Designing a minibinder for a Nudix hydrolase domain

How does one small protein satisfy a surface that is both charged and greasy? This site mixes arginines, whose charges are costly to bury without a partner, with aromatic rings and glycine-rich stretches that offer little but backbone. It belongs to a Nudix hydrolase domain-containing protein from Alphaproteobacteria, and the binder is a helical chain of 72 residues.

Target sequence: MTNRPIRLAVRGVLLQGDRLLLVNAWPGGVSDLWCAPGGGVEKGQSLPDNLAREIMEECGLSVTVGAPCLVNEFHNPSDGFHQVEIFFRCQLTSALPPAWTDPEGVVTKRRFFSRDEVQRLHLKPDSLRHIPWSDAIAYDALELLTK

Starting binder: MEFTEEEKKILRGLAKQASEYSDGPFDEIIVYSATDSAGFTKEQKKILDNIVERAAKELGLEGYFKLLDKFR

Structure prediction before any mutation:
């Protein structure tokens, strides 16, 4: 019996105007998968503090972390992998740094996307297509398949 | 595909982390999650990004996962 701990991650829902901040799951454009910025939770810090740290590290942005808005789960029953992700609404504390908007003329690691663009992206989780632009608080059900 | 000793050390560390999540074949979710949790320094992460870019472009992203599995 595989007895693995549930992994906990935090993700940021950050709008600048009508545009959502997303990061590429992989470097150098080797994949077209986009997701919300964030990462694994380190013990000794609150979820918001973990998230603010991850956003600064990943995107070079300073934010205030607001209310949670989405809980999402992934698991593979056959090997015991299970991850819970908690999404928080975020707001920038200042204007974007000048270098951020075009830091090498390449938009392969991070980018703000319009709502229309988000509808056409390869994006995980799918709830990011609507949650950022609503007041909703949601849970993406972990479907009970033949388990 | 050839790697320096430092690159191999990073790949072994990543494979070890991914193995804590799965006994089965490595896939996108397992490897992404392990990459996120492995505790690499900023400099090690830059080296890993270079590895991933080279490996995925040469072998495809699935090929990268299979390559990493060999470091298990």
């Amino acid at each position: 019996m595989t007895n693995r701990p549930i992994r906990l991650a935090v993700r940021g829902v950050l709008l600048q105007g009508d545009r959502l901040l997303l990061v590429n799951a992989w470097p150098g454009g080797v994949s077209d998968l986009w997701c919300a910025p964030g990462g694994g939770v380190e013990k000794g810090q609150s979820l918001p503090d973990n998230l603010a740290r991850e956003i600064m590290e990943e995107c070079g942005l300073s934010v205030t972390v607001g209310a949670p808005c989405l809980v999402n789960e992934f698991h593979n029953p056959s090997d015991g992998f299970h991850q819970v992700e908690i999404f928080f609404r975020c707001q920038l504390t200042s204007a974007l740094p000048p270098a951020w908007t075009d830091p090498e003329g390449v938009v392969t690691k991070r980018r703000f996307f319009s709502r229309d663009e988000v509808q056409r992206l390869h994006l995980k989780p799918d709830s990011l297509r609507h949650i950022p632009w609503s007041d909703a608080i949601a849970y993406d059900a972990l479907e009970l398949l033949t388990k | 595909m050839e790697f320096t000793e430092e690159e191999k050390k990073i790949l072994r560390g990543l494979a070890k982390q991914a193995s804590e999540y799965s006994d089965g074949p490595f896939d996108e979710i397992i490897v992404y999650s392990a990459t996120d949790s492995a505790g690499f320094t900023k400099e090690q992460k830059k080296i890993l990004d270079n590895i991933v870019e080279r490996a995925a472009k040469e072998l495809g992203l699935e090929g990268y996962f299979k390559l990493l599995d060999k470091f298990r």

Every structure and effect described here comes from computer prediction, not from measurement. Each round makes one or more replacements in the binder and compares the result with the running best, initially the starting design.

1. Problem: What does I30->F do in helix 2? Solution: Predicted binding is weaker. I30 rests against the target's F81, but with phenylalanine the binder cannot be placed reliably. The ring may be too bulky for this spot, and isoleucine stays.

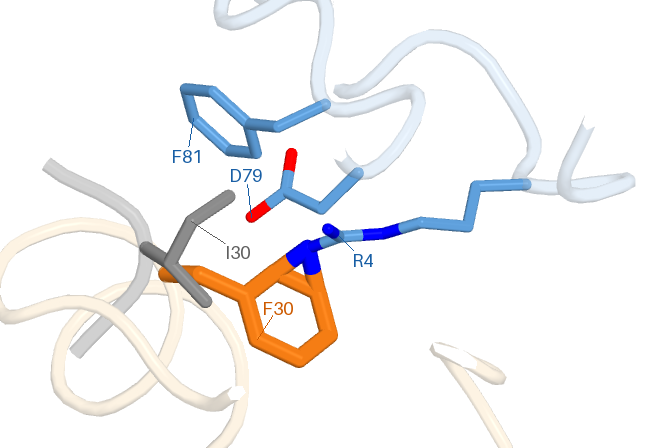
I30->F near the target's R4, D79 and F81, with the old side chain gray, the new one orange and target residues blue. In every panel, a dashed line is a polar contact in that particular model; a bond that most other predictions lack is treated as absent in the text.

2. Problem: How do I30->D, S33->F and L61->D fare together? Solution: The trio is expected to hurt and is dropped. Originally I30 and S33 touch the target's F81, S33 also meets its R7 and Q83, and L61 in helix 4 touches its W26. The variant has no trustworthy pose. Charges beside aromatic rings could be costly, as could the added bulk, but no single replacement can be blamed.

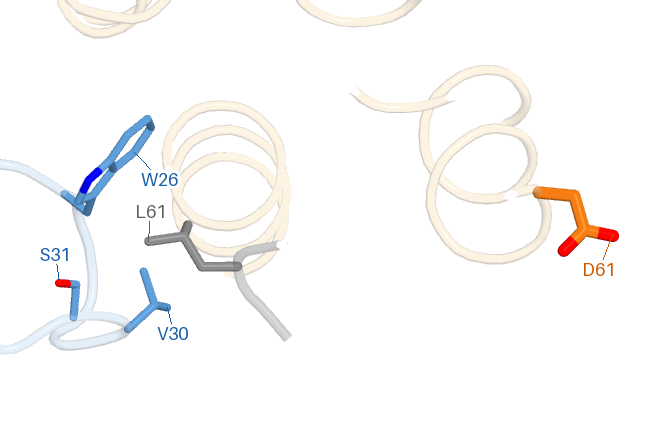
L61->D, laid onto the earlier pose, with the target's W26, V30 and S31.

3. Problem: What follows from E53->R in helix 3? Solution: The charge reversal weakens predicted binding, so it is set aside. E53 lies against the target's G28, while the arginine variant's position is uncertain. A long, positive side chain may be a poor match for this largely nonpolar loop.

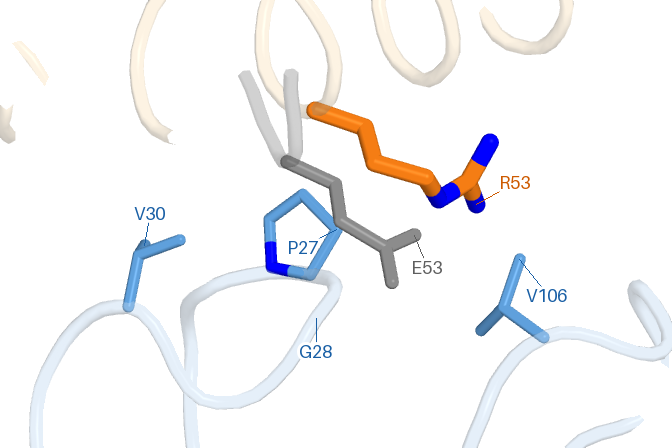
E53->R with the target's P27, G28, V30 and V106.

4. Problem: What about D23->F, in the loop after helix 1? Solution: This is expected to hurt. D23 forms a salt bridge with the target's R4, which phenylalanine cannot do. That loss is a plausible cause, though the new pose is too doubtful to confirm it. D23 remains.

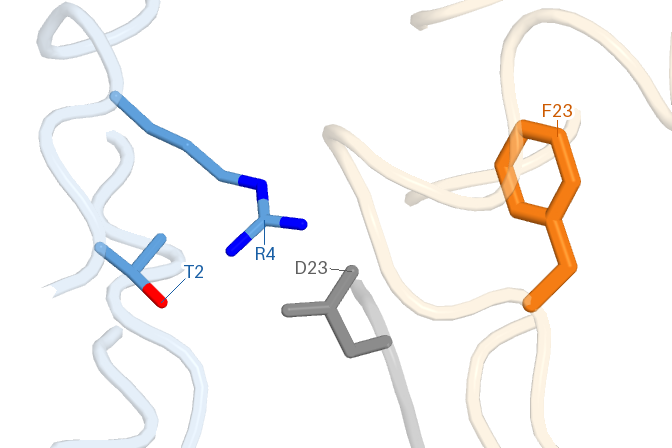
D23->F, laid onto the earlier pose, with the target's T2 and R4.

5. Problem: How does helix 3 respond to A56->L? Solution: Predicted binding weakens, and alanine is kept. A56 sits against the target's V30, and with leucine no dependable arrangement emerges. The gap may only have room for a small side chain.

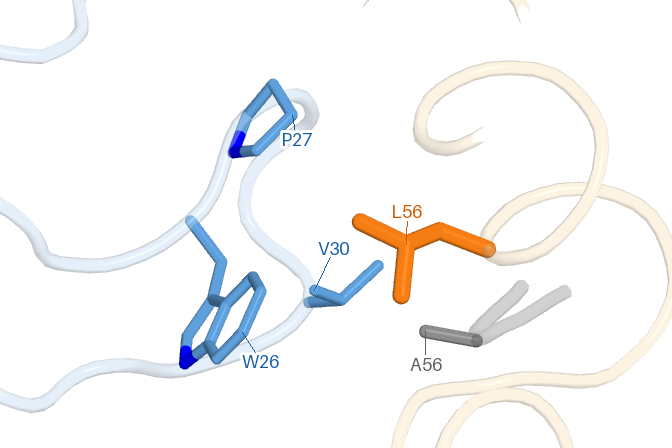
A56->L with the target's W26, P27 and V30.

6. Problem: What does L48->Y do in the same helix? Solution: Predicted binding is much stronger, making this the running best. L48 has no lasting contact with the target, and Y48 only grazes its W26. Elsewhere, the binder's D23 and S33 gain backbone hydrogen bonds to the target's D79 and R7, while other contacts go, including the binder's Y64 against W26. So light a touch hardly explains the gain; tyrosine may instead help the binder settle as a whole.

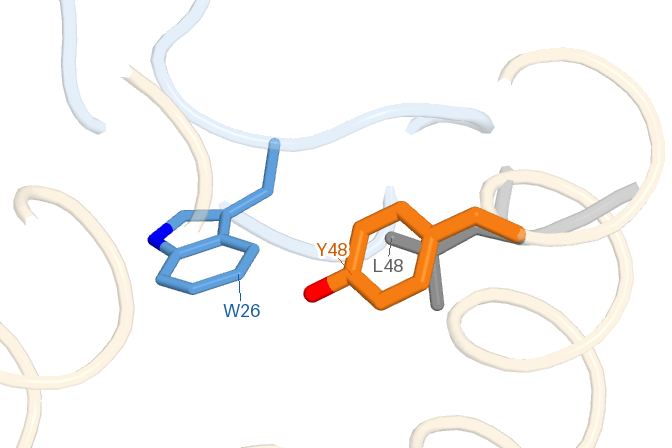
L48->Y with the target's W26.

7. Problem: What comes of D36->E in helix 2? Solution: Predicted binding is about the same. Both acids form salt bridges with the target's R7 and R11, and both lie near a target glutamate, E85 before and E58 after. Charge seems to matter more here than length. The running best keeps D36.

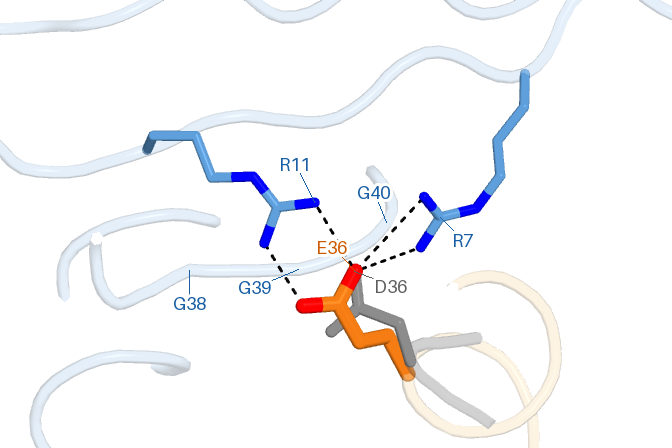
D36->E with the target's R7, R11 and G38 to G40.

8. Problem: How does F65->I play out in helix 4? Solution: It is expected to hurt badly and is discarded. F65 leans on the target's W26, whereas isoleucine makes no consistent contact. New contacts with the target's T2 and L145 do not compensate. The ring probably supplies reach and a flat face that a shorter, branched side chain lacks.

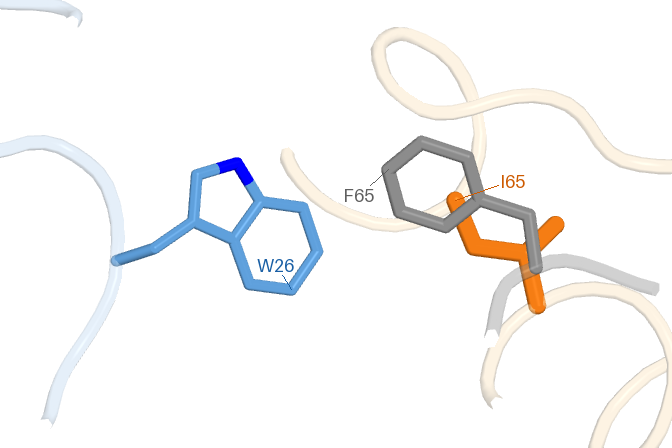
F65->I with the target's W26.

9. Problem: What is the effect of I29->S in helix 2? Solution: Predicted binding is weaker, so I29 stays. Isoleucine nestles against the target's F74 and F81, while serine leaves both and touches its L145. Losing nonpolar cover over the rings is a likely cost in this design.

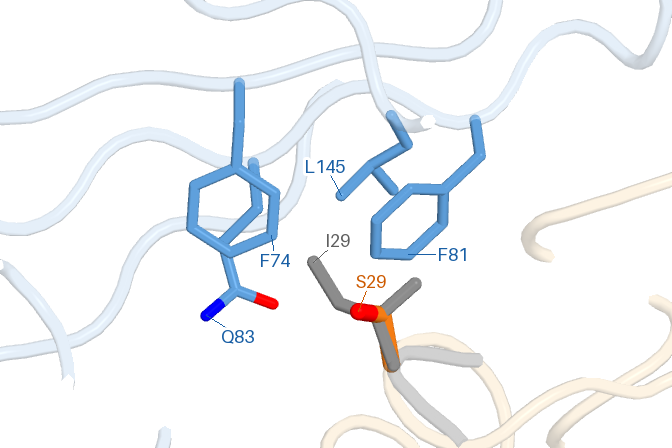
I29->S with the target's F74, F81, Q83 and L145.

10. Problem: And Y32->L, a turn further along? Solution: Predicted binding is far weaker. Y32 lies against the target's A25 and W26, and the leucine variant finds no convincing placement. Being hydrophobic is apparently not enough at this position, and tyrosine is retained.

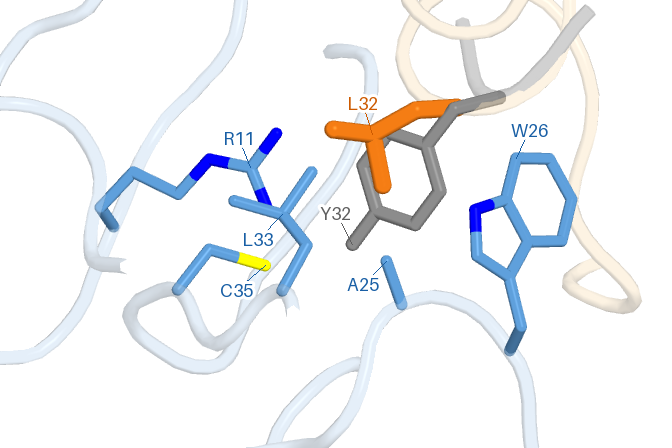
Y32->L with the target's R11, A25, W26, L33 and C35.

11. Problem: What happens with E53->I? Solution: It is expected to help and joins the running best. Both side chains touch the target's P27 and G28, so the change is in chemistry, not partners. Given the arginine result in round 3, this loop seems to prefer a compact, nonpolar neighbour to a charge of either sign.

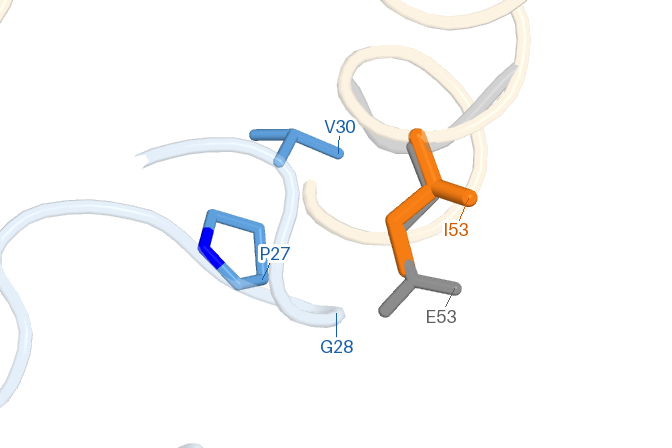
E53->I with the target's P27, G28 and V30.

12. Problem: What do I30->T, S33->A and D36->E do in combination? Solution: Predicted binding hardly moves, and none is carried forward. T30 only brushes the target's D79 and F81, where I30 sat against F81. A33 loses serine's hydrogen bond to the target's Q83, and E36 keeps the salt bridges to its R7 and R11. Small gains and losses could be cancelling.

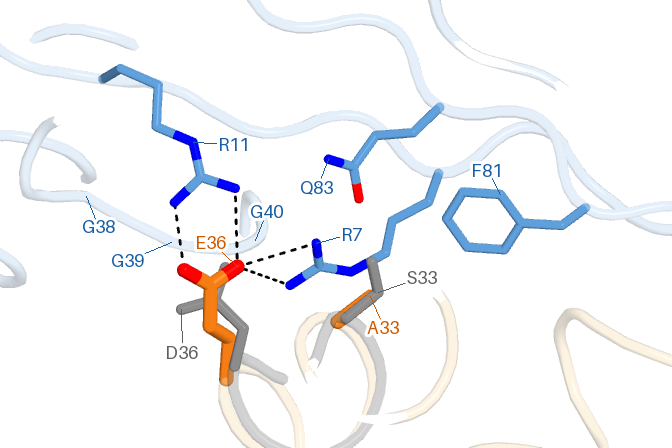
D36->E and S33->A with the target's R7, R11, G38 to G40, F81 and Q83.

13. Problem: What about S33->A, D36->E and S37->D? Solution: Predicted binding is stronger, and all three enter the running best. D37 turns serine's hydrogen bond with the target's R7 into a salt bridge. E36 still pairs with R7 and R11, and A33 keeps touching R7 and F81 while giving up its hydrogen bonds. The extra charge pair is an appealing explanation, but S37->D is never tested alone, and round 12 also differs at position 30.

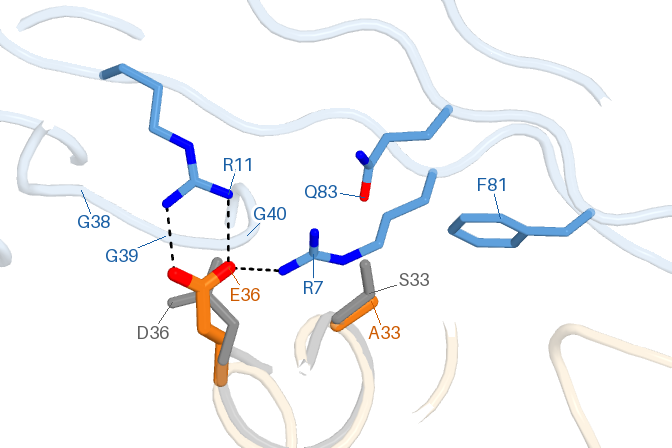
D36->E and S33->A with the target's R7, R11, G38 to G40, F81 and Q83.

14. Problem: How does Y32->L fare in this updated design? Solution: Again it is expected to hurt severely. Y32 here touches the target's A25, W26 and C35, while leucine holds none of them. The binder shifts, and its S22 loses a backbone hydrogen bond to the target's R4. Tyrosine stays, and it appears to anchor the pose.

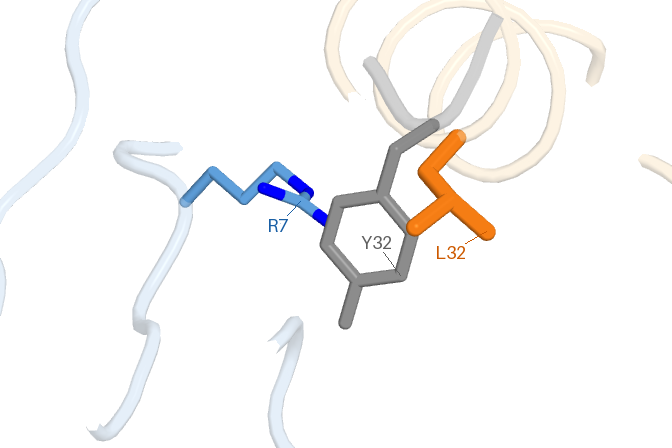
Y32->L, with the old binder laid onto the new pose, and the target's R7.

15. Problem: What if E20->L and D27->S accompany Y32->L? Solution: Predicted binding is much weaker, and the set is dropped. Beforehand, E20 in helix 1 makes a backbone hydrogen bond to the target's R4, and D27 sits near its D79. Afterwards, the pose cannot be trusted. Y32->L is damaging alone, so this says little about the other two.

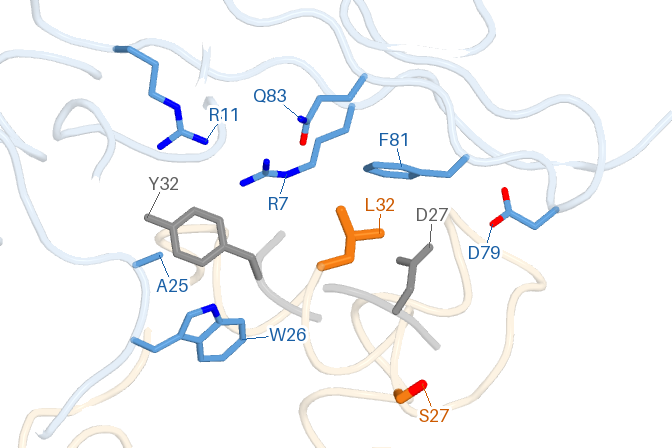
Y32->L and D27->S, laid onto the earlier pose, with the target's R7, R11, A25, W26, D79, F81 and Q83.

16. Problem: What does D27->S do alone, just before helix 2? Solution: It weakens predicted binding sharply and is not kept. Removing a negative charge near the target's D79 ought to ease repulsion. Yet serine finds no regular target partner, and the binder loses both S22's hydrogen bond to the target's R4 and Y32's contact with its W26.

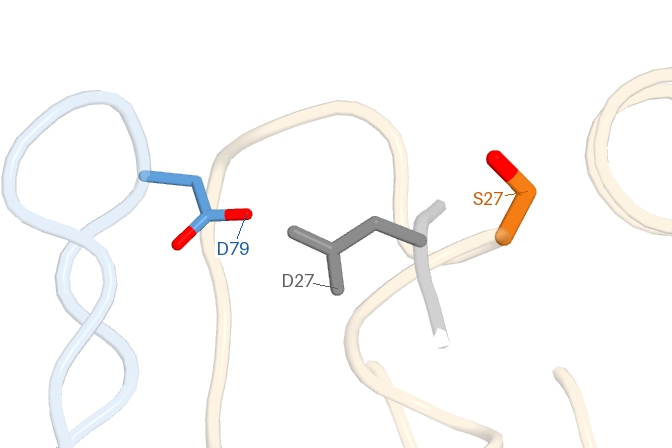
D27->S with the target's D79.

17. Problem: How does D27->N compare? Solution: This too is expected to hurt greatly. Asparagine keeps aspartate's shape without its charge, and it has no stable contact with the target. The binder's E28 gains contacts with the target's S31 and L33, but S22 again loses its bond to R4. Direct contacts do not explain why D27 is favored; its charge may help organize the binder's own loop. It stays.

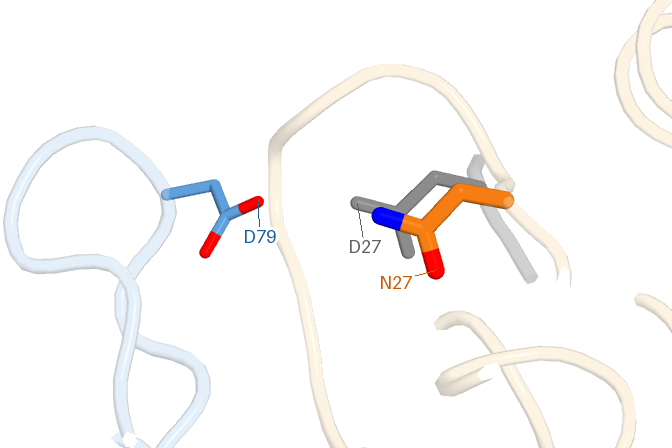
D27->N with the target's D79.

18. Problem: What does I29->S do in the present design? Solution: Predicted binding is essentially unchanged, and the running best stands. Serine loses the target's F74 but, unlike in round 9, stays against its F81, while the binder's S22 gains a hydrogen bond to the backbone of the target's D79. The cost of this replacement seems to depend on the surrounding design.

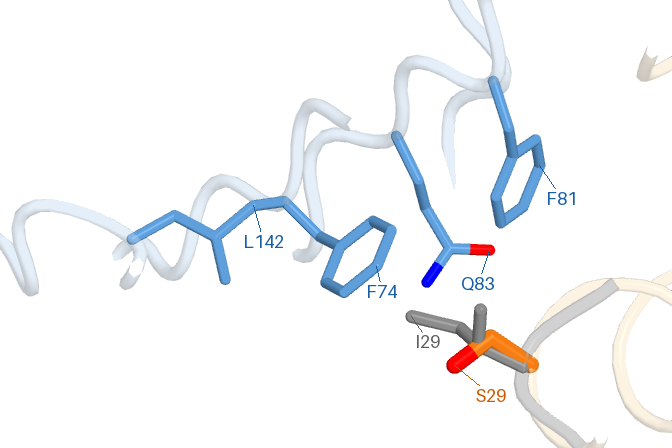
I29->S with the target's F74, F81, Q83 and L142.

The overall best is the design from round 13, carrying S33->A, D36->E, S37->D, L48->Y and E53->I. Its predicted binding is far stronger than that of the starting design, and its interface is modelled with confidence.

Final binder: MEFTEEEKKILRGLAKQASEYSDGPFDEIIVYAATEDAGFTKEQKKIYDNIVIRAAKELGLEGYFKLLDKFR

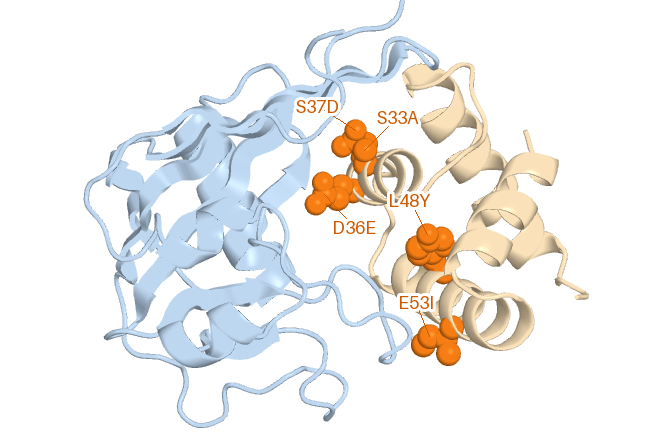
The final complex, with the target pale blue, the binder pale orange and side chains that differ from the start as orange spheres.

What does this target want? Around its W26, the predictions favor aromatic rings at binder positions 32 and 65, with tyrosine at 48 on the fringe. Along its P27 to V30 loop, they favor compact nonpolar residues, namely isoleucine at 53 and alanine at 56. Its F81 is covered by the binder's I29, I30 and A33, with some tolerance at 29 in the final design.

For the target's arginines, the favored design supplies acids: D23 for R4, either acid at 36 for R7 and R11, and D37 for R7, although that last one gains only as part of a group. The predictions argue against aliphatic substitutes for the rings at 32 and 65, extra bulk at 30 or 56, arginine at 53 and phenylalanine at 23. They also favor leaving the binder's D27 charged, even though it sits beside a like charge on the target.